Nanobody substitutions against a YgiT-type zinc finger protein

The target is a bacterial YgiT-type zinc finger domain-containing protein: MKCMSCKYGEMEEAKTTYFAQLNDCYVIIENVPCMKCSQCGDEFLKSSAAEKIDDILDGIEKIASKIYILDYATAA

The starting binder is a nanobody, numbered sequentially along its chain: QVQLQESGGGLVQPGGSLRLSCAASGTYFNILDMGWYRQAPGKERELVASITGGNIFAYAESVEGRFTISRDNVKNTLYLQMNSLKPEDTAMYYCRDSDTGSWGQGTQVTVSS

Here is the predicted structure of the unmutated complex.
Amino acid sequence: MKCMSCKYGEMEEAKTTYFAQLNDCYVIIENVPCMKCSQCGDEFLKSSAAEKIDDILDGIEKIASKIYILDYATAA
Amino acid sequence: QVQLQESGGGLVQPGGSLRLSCAASGTYFNILDMGWYRQAPGKERELVASITGGNIFAYAESVEGRFTISRDNVKNTLYLQMNSLKPEDTAMYYCRDSDTGSWGQGTQVTVSS
């Protein structure tokens, strides 16, 4: 599969760590499935995964924690 | 605190192109996690494309190869280049900032002969 960004690299299945800095806290989501370009390093998520991440971030409630570390597979 | 203003929508014939812009302003920490959603009448809102940091992308399967998301960090502006437009792309398009959960008011794209 050809990289959509550089158009030269092969895409490889990978896991990535998503980092978000919200106003009130930091969120780290580990083990996000993606395709990574072997040449330029750009990563591509399925749109469903990106939507799930947006939903996770929207669902973060203010609680005592300043830092949230979540696993993509088990996060709601 | 973050204000998002979309522009660039309009009426276009099938096969045409449009470039959407989303200007971000106001008090914000960063704009690294942004994307475009769309909602057609009678359908649920769906993610069209997103860019996170400088190198993490997502595209809906229906737009792969036709749409390109990009960002100008100097102007704090998110773009969506939409080529080879189809009637199925007709929708209200919304800019979203994932860091703050903010939405723009939307810009209408209509693809019709």

All structures and binding effects here are computed, not measured.

Rate D99Y in the binder's CDR3: is it predicted to help, hurt or be neutral? It hurts. Asp99 only grazes target residues Ala20 to Asn23. With tyrosine, no reliable complex is modelled, so the contacts cannot show why.

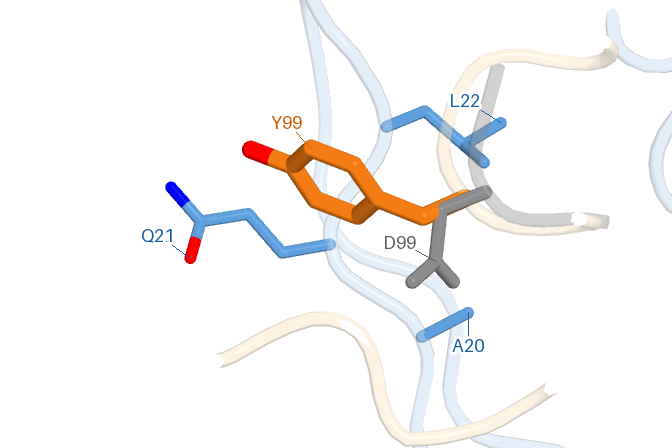
D99Y beside target Ala20, Gln21 and Leu22, with the old side chain gray, the new one orange and target residues blue. Only one of the repeated predictions is pictured each time, with dashes for its possible hydrogen bonds; the text counts only contacts that most of the models share.

Is R96S, also in CDR3, expected to let the binder engage the target more strongly? No, far less strongly. Arg96 forms salt bridges with the target's Asp54 and helical Asp58. The variant has no dependable placement, plausibly because short, neutral serine cannot reach these acids.

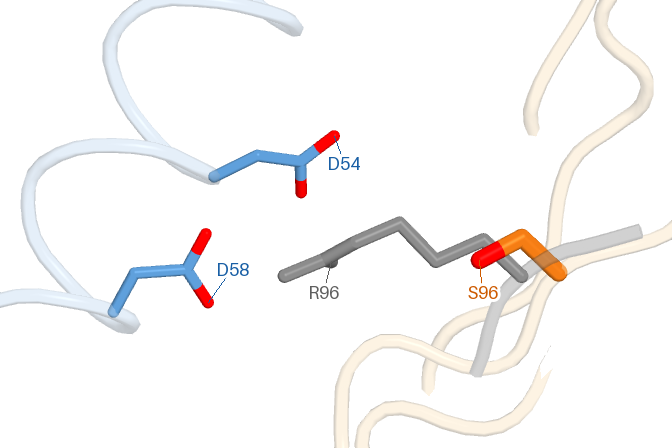
R96S with target Asp54 and Asp58.

Is the I56L variant predicted to bind worse than the running best? No, they're comparable. In CDR2, Ile56 rests against target Leu45. Leucine keeps that contact and adds target Glu43, while binder Asp33 settles against target Tyr18. Either hydrophobic isomer seems to serve, and the starting design stays.

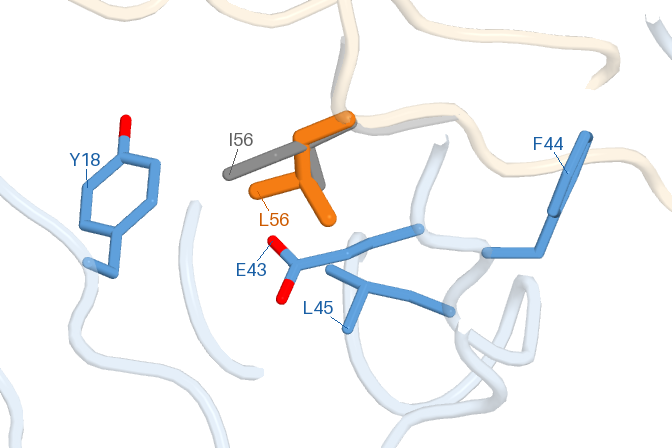
I56L with target Tyr18, Glu43, Phe44 and Leu45.

How does D99V rate for predicted binding? It is neutral. Valine replaces aspartate's glancing contacts with packing on target Leu22, and binder Asp33 again meets target Tyr18. This small hydrophobic contact apparently adds too little to matter.

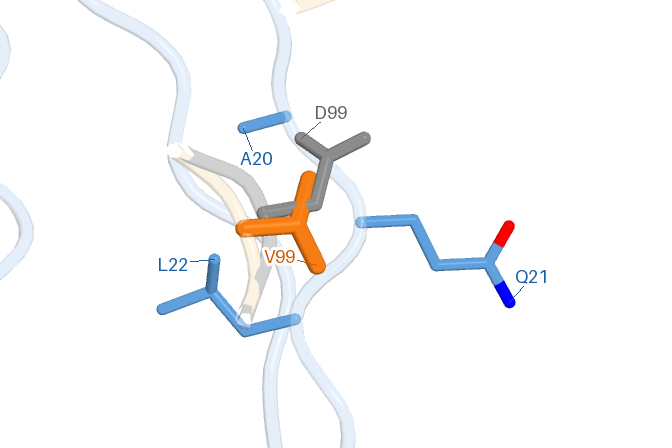
D99V with target Ala20, Gln21 and Leu22.

Will T52W/I56Y/F57K strengthen the modelled binding? No, it becomes far weaker. These CDR2 residues originally lie against target Tyr18, Leu45 and Asp42/Phe44 respectively, and Phe57 also hydrogen-bonds backbone to backbone with target Glu43 and Leu45. No convincing complex emerges. Crowding or lost aromatic packing could be responsible, but no single substitution can be blamed.

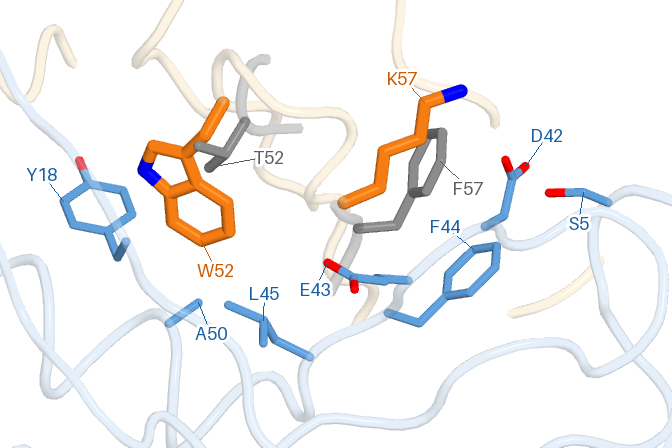
F57K and T52W with target Ser5, Tyr18, Asp42 to Leu45 and Ala50.

Does the A58G variant bind worse than the running best in the prediction? Yes, worse. CDR2's Ala58 sets its methyl group against target Leu45. Glycine removes that group and may loosen the neighboring backbone pairing, though the variant's placement is too uncertain to confirm this.

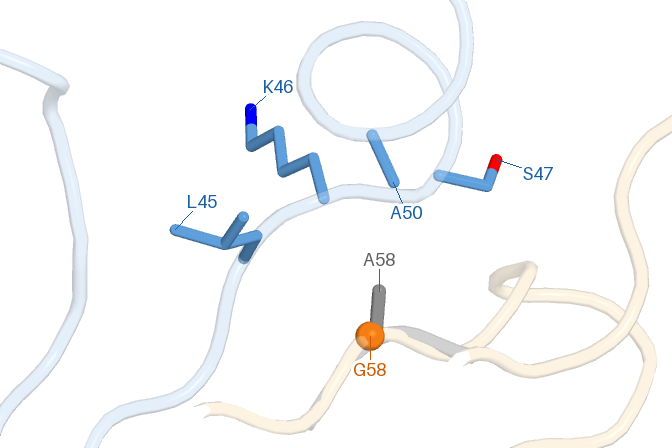
A58G with target Leu45, Lys46, Ser47 and Ala50.

Is D99E predicted to help, hurt or change nothing? It helps, and becomes the running best. Glutamate keeps aspartate's charge but reaches one carbon farther, packing on target Ala20 and hydrogen-bonding to the backbone of target Gln21. That bond is the likely gain, since the accompanying contact between binder Asp33 and target Tyr18 also appears in two neutral variants.

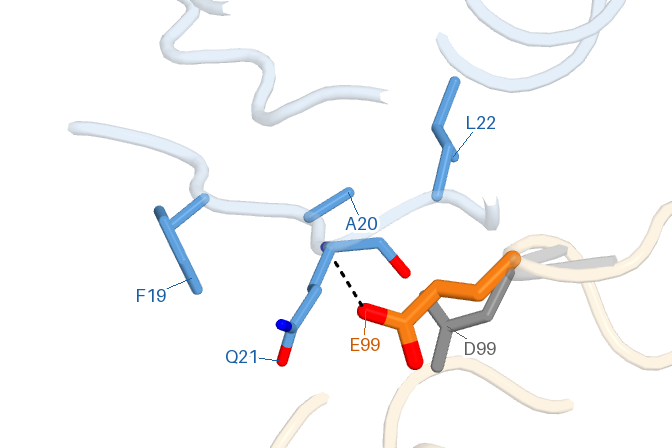
D99E with target Phe19, Ala20, Gln21 and Leu22.

With Glu99 carried forward, is F57L expected to make the binder hold more strongly? No, less strongly. Leucine retains phenylalanine's contact with target Phe44 and backbone bond to Leu45, but loses the Asp42 contact and the backbone bond to Glu43. Binder Asp33 no longer sits near the like-charged target Asp54, yet this does not compensate. The broad ring probably helps seat CDR2 along the target strand.

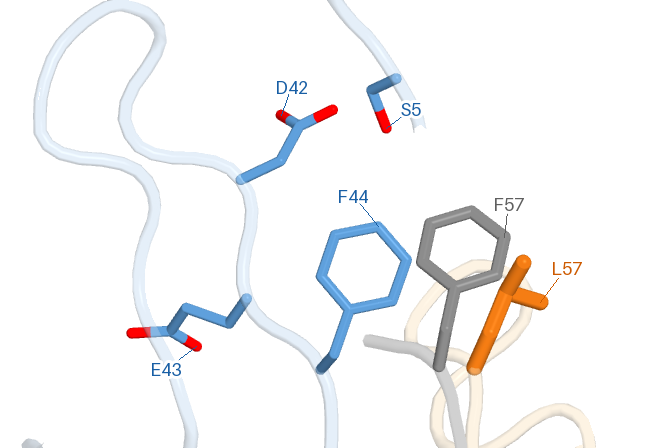
F57L with target Ser5, Asp42, Glu43 and Phe44.

Is N55Q/R96H/S98L a worse predicted binder than the running best? No, they're comparable. In CDR2, Gln55 keeps asparagine's backbone pairing with target Glu43 and adds hydrogen bonds to Asp42 and the Cys40 backbone. In CDR3, His96 trades both salt bridges for a hydrogen bond to target Asp54, while Leu98 trades serine's hydrogen bond to that acid for packing. The like-charge contact of binder Asp33 also disappears. Gains and losses may cancel, and none of the three is kept.

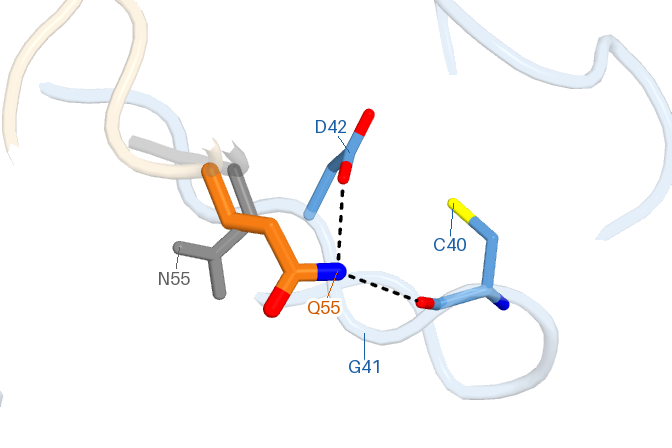
N55Q with target Cys40, Gly41 and Asp42.

How does F29S/Y59V/S98L rate in computed binding? It hurts greatly. In the running best, CDR1's Phe29 lies against target Gln21, CDR2's Tyr59 against target Phe44, and Ser98 hydrogen-bonds to target Asp54. The variant finds no trustworthy position. Since Leu98 also occurs in a neutral variant, suspicion falls on the two lost rings, although neither is tested alone.

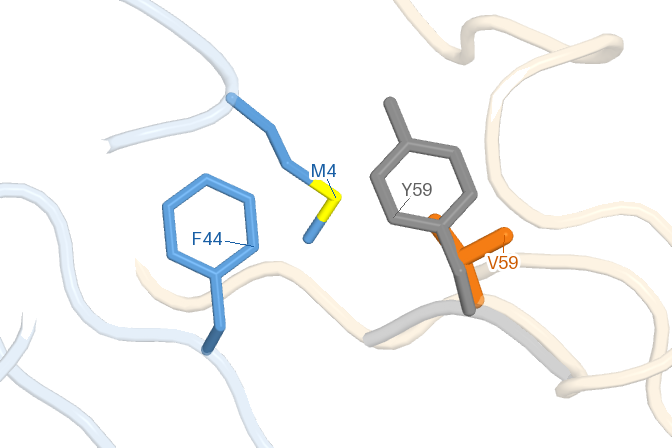
Y59V with target Met4 and Phe44.

Will N55Y let the binder engage more strongly in the model? No, about as strongly. Tyrosine shifts the packing from target Asp42 to Glu43 and preserves the backbone pairing with Glu43. This suggests that the main chain matters more here than the side chain.

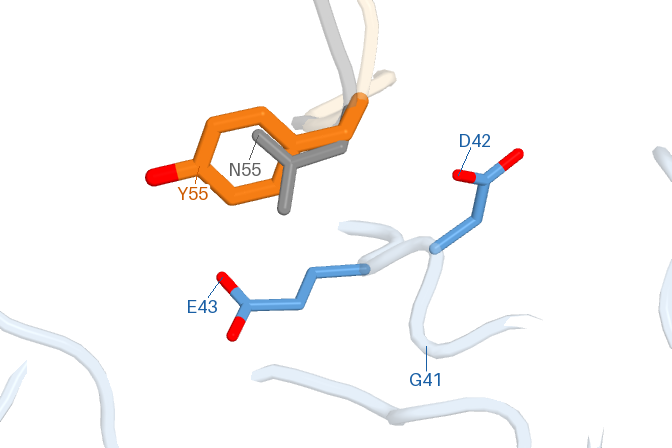
N55Y with target Gly41, Asp42 and Glu43.

Is D33N/M34A/N55R expected to bind worse than the running best? No, it's better, and all three substitutions carry forward. In CDR1, Asp33 hydrogen-bonds to target Tyr18 but sits near the negative target Asp54. Neutral Asn33 keeps the bond, avoids the repulsion and adds a hydrogen bond to the target's Phe19 backbone. Neither Met34 nor Ala34 touches the target steadily, and Arg55 maintains the backbone pairing with target Glu43. Asn33 offers the clearest rationale, but this variant cannot apportion credit.

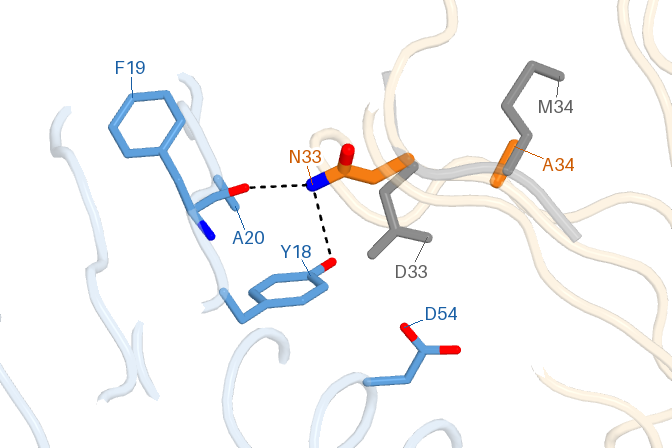
D33N and M34A with target Tyr18, Phe19, Ala20 and Asp54.

Rate G54Q: does predicted binding rise, fall or hold? It rises, giving a new running best. CDR2's Gly54 has no lasting target contact. Glutamine packs on target Phe19 and hydrogen-bonds to the backbone of Thr17 and Phe19. Its amide can both donate and accept hydrogen bonds, which likely suits this strand. Binder Arg55 and Ile56 also gain packing on target Asp42 and Tyr18, respectively.

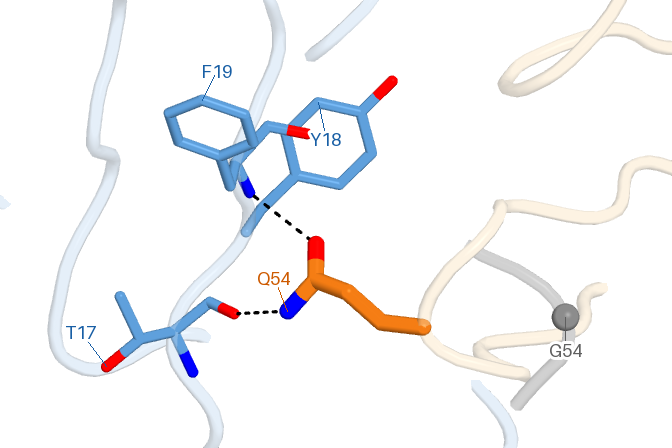
G54Q with target Thr17, Tyr18 and Phe19, the old binder laid onto the new pose.

Is N33F predicted to make the binder engage more strongly? No, far less strongly. The ring lies against target Phe19 and Ala20 but cannot make asparagine's hydrogen bonds to Tyr18 and the Phe19 backbone. Binder Gln54 also loses its hydrogen bonds and packing. Bulk here seems to disrupt the polar contacts of both positions.

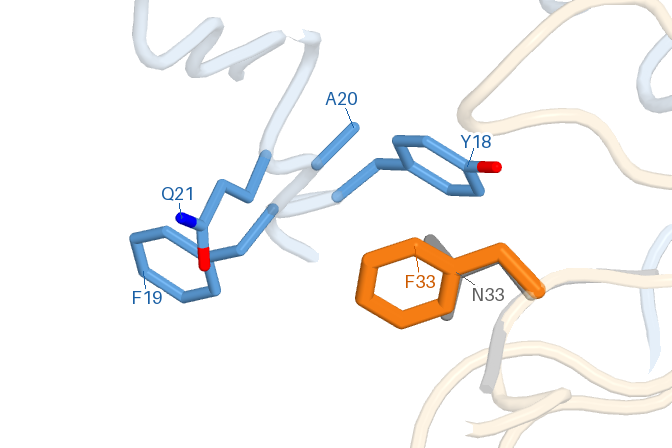
N33F with target Tyr18, Phe19, Ala20 and Gln21.

Is the R55N variant worse than the running best in modelled binding? No, they're comparable, and Arg55 stays. Restoring asparagine removes packing and a salt bridge with target Asp42 but leaves the backbone pairing with Glu43. The bridge therefore seems to add little, which points to the CDR1 substitutions as the source of the gain from D33N/M34A/N55R.

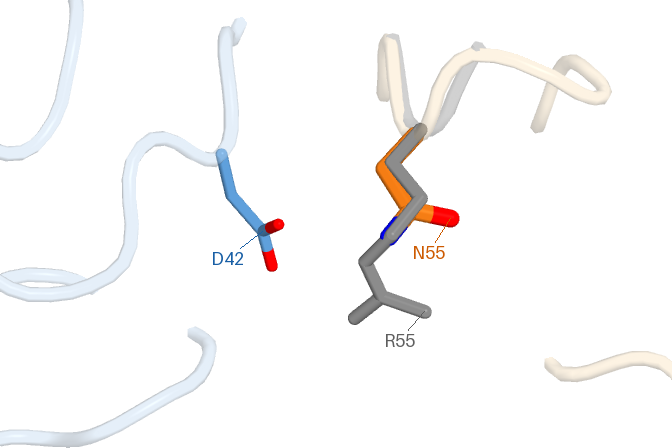
R55N with target Asp42.

Is S98K computed to help, hurt or be neutral? It hurts. Lysine replaces serine's hydrogen bond to target Asp54 with packing and a salt bridge. However, binder framework residues Tyr37 and Leu47 lose packing on the target's helical Glu51 and Ala50, respectively, and binder Gln54 loses its packing on target Phe19. The long side chain may nudge the binder out of place.

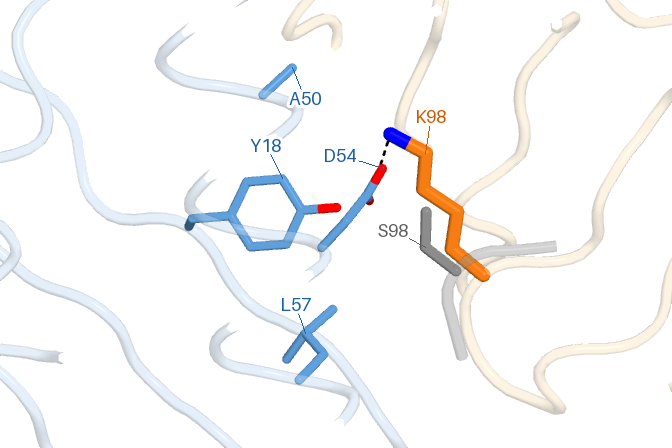
S98K with target Tyr18, Ala50, Asp54 and Leu57.

The best design overall carries D33N/M34A/G54Q/N55R/D99E and is predicted to bind far better than the start, with moderate confidence in its interface: QVQLQESGGGLVQPGGSLRLSCAASGTYFNILNAGWYRQAPGKERELVASITGQRIFAYAESVEGRFTISRDNVKNTLYLQMNSLKPEDTAMYYCRDSETGSWGQGTQVTVSS

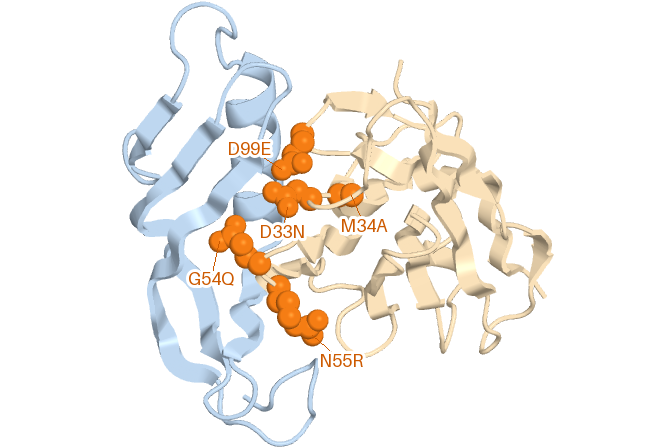
The final complex, with the target pale blue, the binder pale orange and side chains that differ from the start as orange spheres.

The predictions favor polar side chains that reach the backbone of the target strand from Thr17 to Gln21: asparagine at binder position 33, glutamine at 54 and glutamate at 99. Along the target strand from Asp42 to Leu45, they favor CDR2 backbone pairing supported by Phe57, Ala58 and either isoleucine or leucine at 56, while position 55 accepts varied side chains. At the target helix, they favor Arg96 facing Asp54 and Asp58, a small Ser98, and intact framework contacts from Tyr37 and Leu47.

They disfavor aromatic rings at binder positions 33 and 99, leucine at 57, glycine at 58, serine at 96 and lysine at 98. An added salt bridge is not enough by itself for a predicted gain, especially when it costs contacts elsewhere.